Interviewer: What is the target?

Designer: It is a GIY-YIG domain-containing protein from Bacteroidota. The site spans strands, helices and loops, and mixes charged, polar and hydrophobic side chains.

Interviewer: The target sequence is: MKFYYVYILKCSDGLTNTGITNDISRRLEEHQKGLNKSSFTYKRRPVELIFHQEFNDVKQAIYFEKKVKKWSAKKKYALANGNFDLIQILAECRNASHSNFKPEY

The starting design, a 92-residue minibinder, is: DFAALLAAAIASLEDDDGEASDIDPAEAVVILEDERRELDPEGREIATVALDLIRGFSARGDPSARLSLARDLRPVLRRYRRYDRRIRRANQ

Co-folded model of the target and the binder:
Amino acid sequence: MKFYYVYILKCSDGLTNTGITNDISRRLEEHQKGLNKSSFTYKRRPVELIFHQEFNDVKQAIYFEKKVKKWSAKKKYALANGNFDLIQILAECRNASHSNFKPEY
Amino acid sequence: DFAALLAAAIASLEDDDGEASDIDPAEAVVILEDERRELDPEGREIATVALDLIRGFSARGDPSARLSLARDLRPVLRRYRRYDRRIRRANQ
Repeated sequence: MKFYYVYILKCSDGLTNTGITNDISRRLEEHQKGLNKSSFTYKRRPVELIFHQEFNDVKQAIYFEKKVKKWSAKKKYALANGNFDLIQILAECRNASHSNFKPEY
Repeated sequence: DFAALLAAAIASLEDDDGEASDIDPAEAVVILEDERRELDPEGREIATVALDLIRGFSARGDPSARLSLARDLRPVLRRYRRYDRRIRRANQ
């Protein structure tokens, strides 16, 4: 069984980075060590993991990441602090991944 | 699902709106490589073309080549989707 994680990092300048990984600990270490000089986080280290969500379906993870990555940093902080309806977002991700998906409206 | 991950990676490469959320090409390689292992030989061949393109981009370290990589990946995604439709049709 494979798991996928959508995560949000807070950078040193207060900006955010959102991504998908199969291993949170490895990915966070890679960001902190600056293994990729082209990464958004390279010049903005140290970074802090402020949010993550586990999925067992990659399509749900992708849908969630696409929805969240366009949010402002302030909105992402609200999600990380529990000030958001995560239950509704996860329900939308499940519905979007089903073969008999029905529009929310 | 290899197609869904590749499509998400392409969209991320094309989407440069100033918000700092991308799929890192190195992470895309790790996840796509894991998905490739479960494909038949034809699917693996197509997936390998995509992975080689992403690895080449990462090795060069040229962030200005993001749109060029996305452009090169789109035909590979179309080829994979045709293969995937054939396989699903054959299994009906």

What kind of evidence do we have?

Designer: Every structure and binding effect here is computed, and nothing is measured. Each mutant is compared with the parent sequence, meaning the best design so far.

Interviewer: How does E27N, in the binder's second helix, fare?

Designer: Predicted affinity is lower. The glutamate forms salt bridges with target R26 and R27 and a hydrogen bond with target T21, though it lies near the like-charged target E30. With asparagine, the binder has no reliable placement. A shorter, neutral side chain probably cannot hold the two arginines.

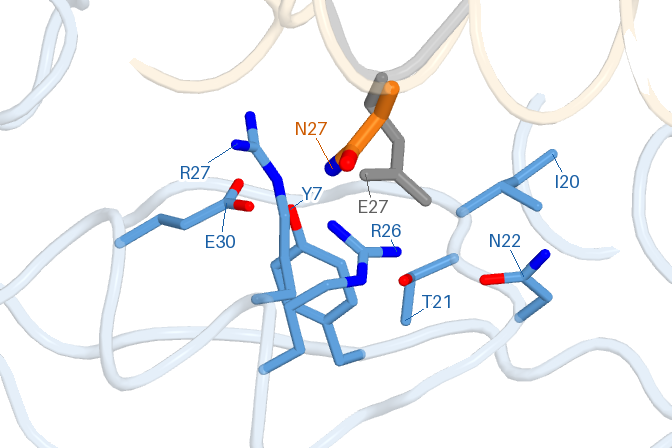
E27N is overlaid on the parent's pose, with the old side chain gray, the new one orange, and target residues including T21, R26 and R27 blue. In every panel, a dashed line is a polar contact in that particular model; the discussion ignores those that don't recur across predictions.

Interviewer: What about A8E, in the first helix?

Designer: That swap is predicted to weaken binding. Alanine rests against target I62, whereas the mutant's position on the target is uncertain. A larger, charged group likely suits this hydrophobic contact poorly.

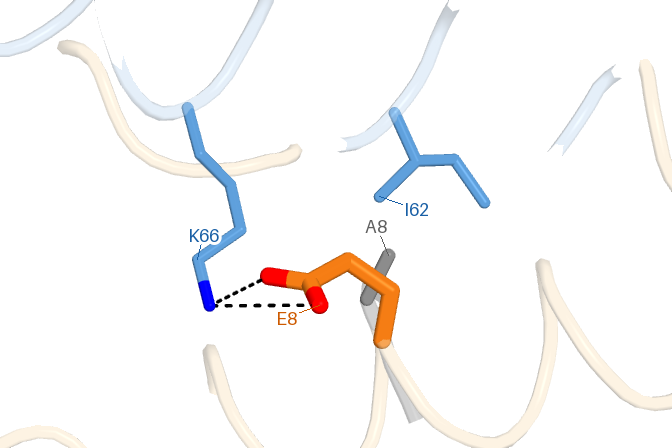
A8E is shown with target I62 and K66.

Interviewer: And E35K, in the second helix?

Designer: It is a poorer predicted binder. The glutamate hydrogen-bonds to target Y4, and no dependable pose emerges with lysine. Lysine cannot accept a hydrogen bond, and its charge may also repel nearby target K2.

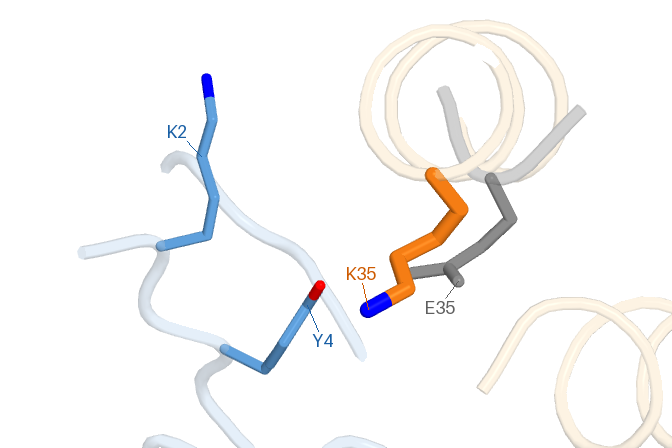
E35K appears beside target K2 and Y4.

Interviewer: What does D22G do in the loop between those helices?

Designer: Predicted affinity is far higher, and this mutant becomes the parent sequence. Aspartate only grazes target N17 and T18. Glycine makes a backbone-to-backbone hydrogen bond with target T18, and its backbone also bonds to target E65. Its neighbours join in: binder E19 gains a backbone hydrogen bond to target N17, and binder A20 pairs with the backbone of target T18. Glycine can adopt conformations that other residues resist, which plausibly lets the loop settle along the target strand.

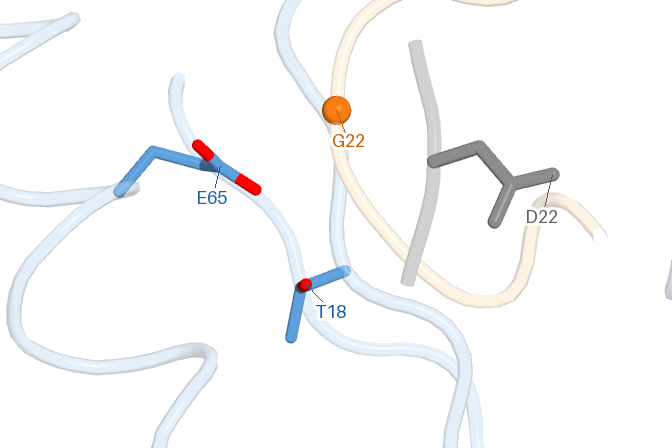
D22G is drawn with target T18 and E65.

Interviewer: How about I31W, in the second helix?

Designer: It is predicted to be very harmful. Isoleucine sits against target T21, while the tryptophan mutant cannot be placed with confidence. The double ring is probably too bulky for the space.

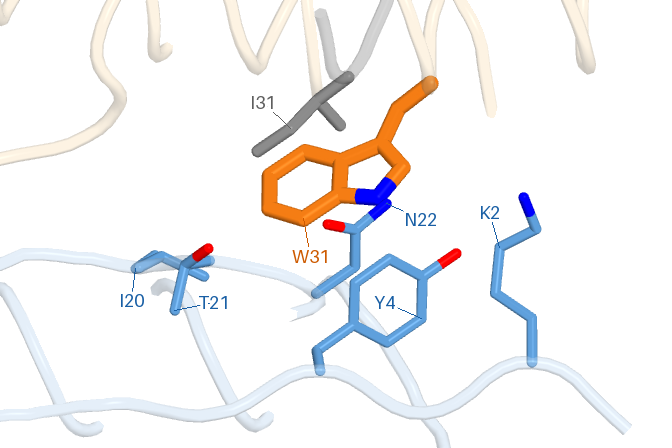
I31W is shown among target Y4, I20, T21 and N22.

Interviewer: What happens with A20S and S21Y together in the loop?

Designer: The pair is far inferior by the score. In the parent sequence, binder A20 makes backbone hydrogen bonds to target N17 and T18 and touches target F40, while binder S21 leans on target K69. Both replacements only skim the surface. Binder E19 also loses its bond to target N17, and binder G22 its bond to target T18. The loop seems to lose its seating, but neither swap can be blamed alone.

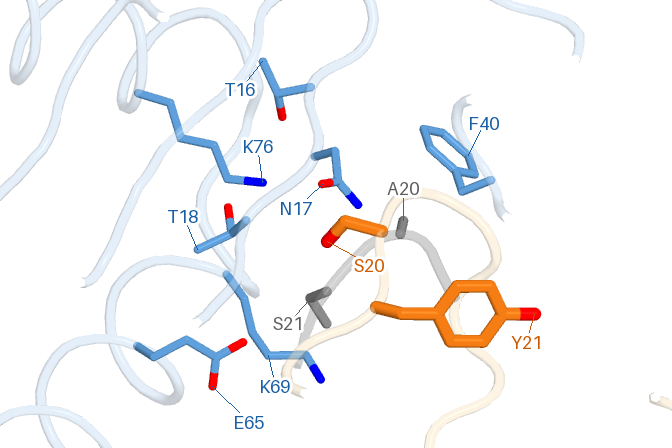
A20S and S21Y appear with target N17, T18, F40, E65 and K69.

Interviewer: What about E27D?

Designer: Predicted affinity is much lower. The glutamate engages target T21, R26 and R27, but aspartate leaves the binding pose unresolved. It keeps the charge and is one carbon shorter, so reach appears to matter, as the asparagine mutant also suggests.

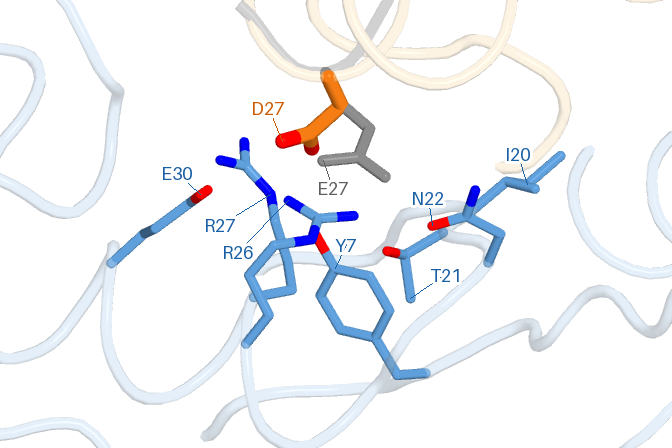
E27D is overlaid on the parent's pose near target T21, R26 and R27.

Interviewer: And D17K, in the loop?

Designer: It is predicted to weaken binding. Neither residue keeps a consistent contact with the target, and binder S21 even gains one with target T18. The contacts do not explain this result.

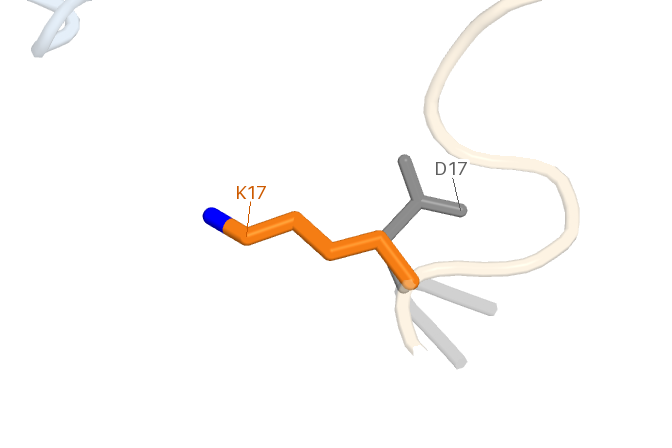
D17K is shown with no target residue near enough to draw.

Interviewer: What comes of V30T in the second helix with R74P in the fourth?

Designer: This is a much poorer predicted binder. Binder V30 brushes target N22 and R26, and threonine brushes only the latter. Binder R74 has a marginal contact with target Y105 that proline lacks. In the loop, the backbone bonds from binder E19 to target N17 and from binder A20 to target T18 disappear. Proline could disrupt its helix and unsettle the fold, though the two swaps are not separated.

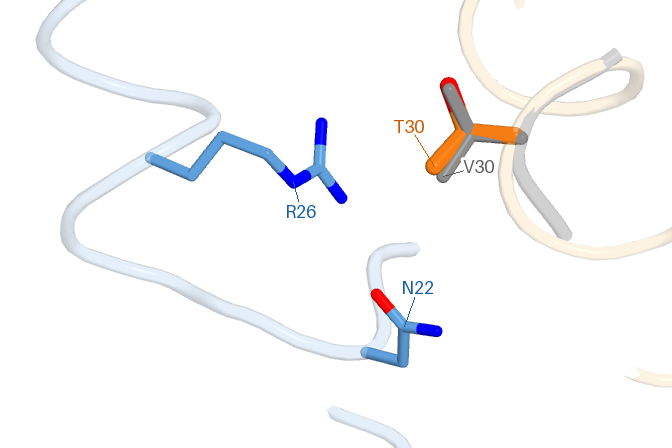
V30T is drawn beside target N22 and R26.

Interviewer: How does the loop swap E19V do?

Designer: It is inferior by the score. Valine gains a contact with target F40, but the backbone hydrogen bond to target N17 goes, as does a contact between binder L5 and target Y4. Valine branches close to the backbone, which may restrict the loop's shape.

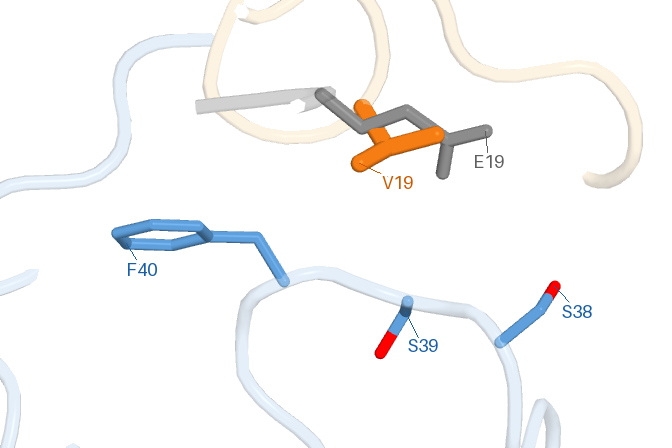
E19V appears with target S38, S39 and F40.

Interviewer: What about I31L?

Designer: It is predicted to strengthen binding, and it joins D22G in the parent sequence. Isoleucine contacts target T21, while leucine reaches both T21 and N22. Leucine is the same size but branches farther out, so it probably fits this surface better without tryptophan's bulk.

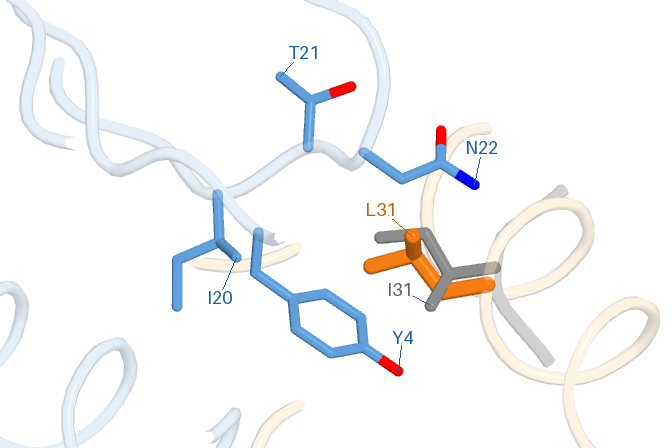
I31L is shown among target Y4, I20, T21 and N22.

Interviewer: And D1Y, at the binder's N-terminus?

Designer: Predicted affinity is far lower. Aspartate forms a salt bridge with target K59, whereas tyrosine lies against target D57 and V58. The new packing apparently does not make up for the lost charge pair.

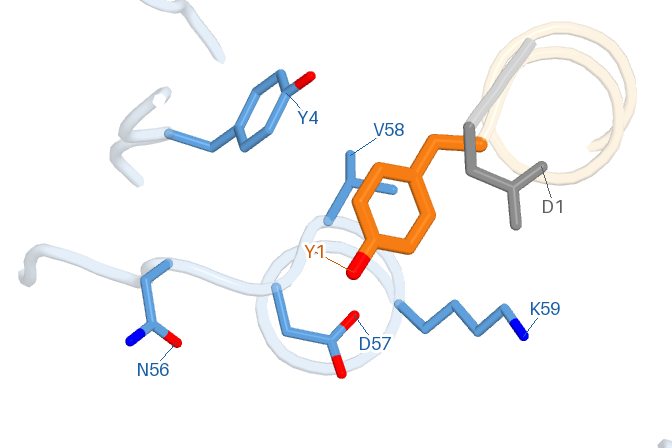
D1Y is drawn with target D57, V58 and K59.

Interviewer: What about L5I in the first helix, combined with E19G?

Designer: Together they are predicted to be helpful, and both enter the parent sequence. Isoleucine meets target V58, just as leucine does. Glycine gives up the backbone bond to target N17 and only lightly touches that residue and target F40. Binder D34 also loses a backbone bond to target K2. These contacts do not account for the gain. A more adaptable loop or a snugger helix is possible, but neither swap can take the credit alone.

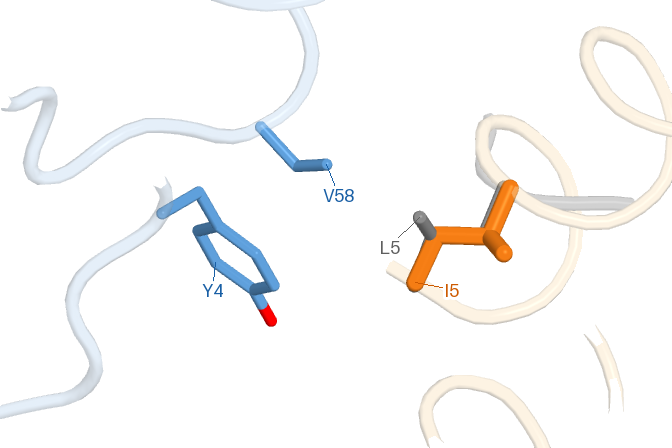
L5I appears beside target Y4 and V58.

Interviewer: How does G22T compare?

Designer: It is a poorer predicted binder. Threonine trades glycine's backbone bonds to target T18 and E65 for a backbone pairing with target I20. It also nestles against target I20 and E65 and hydrogen-bonds to target E65 and K69. However, binder A20 loses its bonds to target N17 and T18 while gaining one to target K69, and binder S21 comes off that lysine. New contacts at one residue seem to be worth less than the loop arrangement that glycine allows.

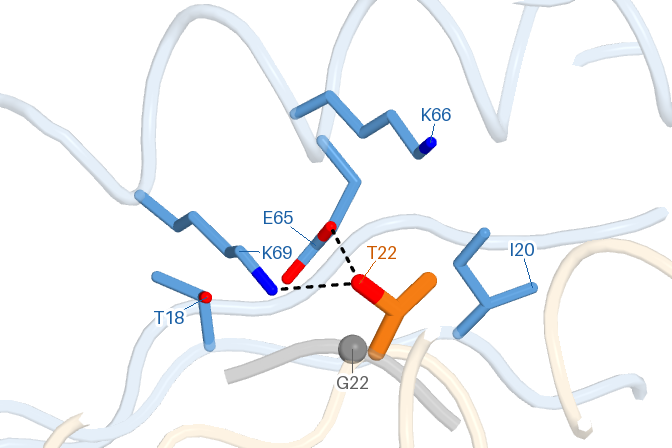
G22T is shown with target T18, I20, E65 and K69.

Interviewer: What does E27M do?

Designer: It is predicted to weaken binding greatly. Methionine loses the salt bridges to target R26 and R27 and the hydrogen bond to target T21, and merely grazes target I20. The binder shifts, so its A4 leaves target K59, its V30 leaves target R26, and its A20 loses the backbone bond to target T18. Taken with asparagine and aspartate, this suggests that the position needs both length and negative charge.

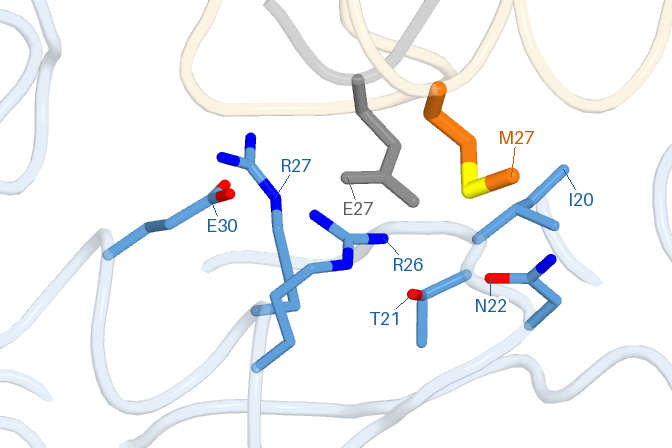
E27M is drawn among target I20, T21, R26 and R27.

Interviewer: And S68A, in the fourth helix?

Designer: It is predicted to be harmless, with affinity about unchanged, and the parent sequence keeps serine. Neither residue has a lasting contact with the target, which fits a position outside the interface.

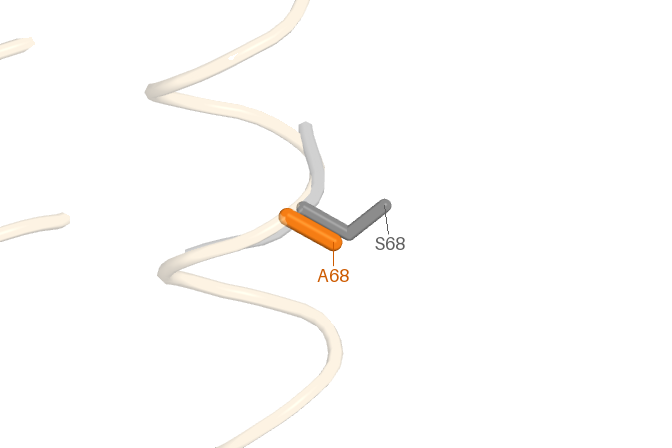
S68A is shown without target residues, as none lies close enough.

Interviewer: What about I23R, in the loop?

Designer: That mutant is far inferior by the score. Isoleucine makes a hydrophobic contact with target I20, and arginine yields no trustworthy pose. A long, charged side chain is probably hard to accommodate against that nonpolar partner.

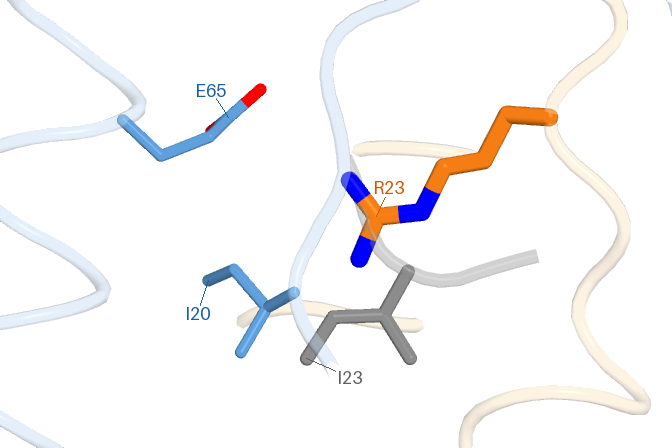
I23R is overlaid on the parent's pose near target I20 and E65.

Interviewer: How does D15G, in the same loop, fare?

Designer: Predicted affinity is much lower. Aspartate forms a salt bridge with target K69, and with glycine the binder's placement becomes uncertain. The charge pair may tether this part of the loop, and glycine could loosen it further.

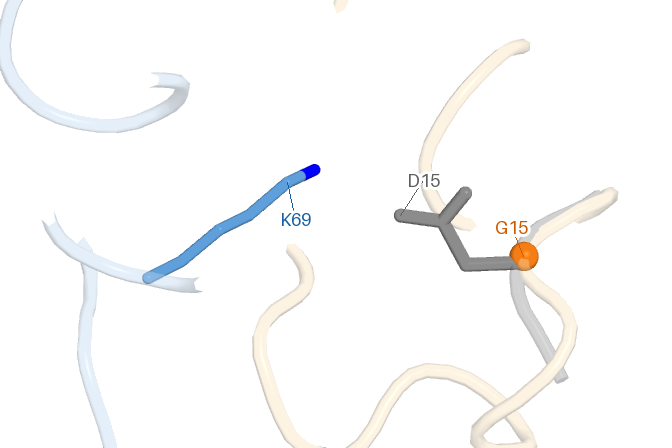
D15G is overlaid on the parent's pose beside target K69.

Interviewer: Which design comes out best overall?

Designer: The one carrying L5I, E19G, D22G and I31L. It is a far better predicted binder than the start, and its interface is modelled with confidence.

Its sequence is: DFAAILAAAIASLEDDDGGASGIDPAEAVVLLEDERRELDPEGREIATVALDLIRGFSARGDPSARLSLARDLRPVLRRYRRYDRRIRRANQ

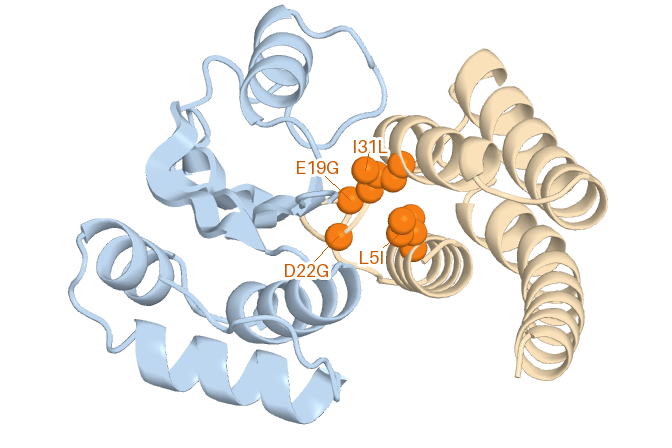
The whole final complex shows the target in pale blue and the binder in pale orange, with side chains that differ from the start as orange spheres.

Interviewer: So what does this target want from a binder?

Designer: The predictions favor acidic residues facing the target's basic ones: glutamate specifically at binder position 27 for target R26 and R27, binder D1 for target K59, and binder D15 for target K69. Binder D34, E35 and E38 gather around target K2, though only E35 is varied here.

They also favor a loop that lies along the target strand, with glycine at binder position 22 and small residues just before it, so that the backbone can bond to target N17 and T18. Modest hydrophobic side chains complete the fit: binder I5 on target V58, binder A8 on target I62, binder I23 on target I20, and binder L31 on target Y4 and N22 in the final model.

The predictions disfavor shortening or neutralizing binder E27, removing the acids at binder positions 1, 15 or 35, and putting charge at 8 or 23. They also count against lysine at 17, valine at 19, threonine at 22 and a bulky ring at 31.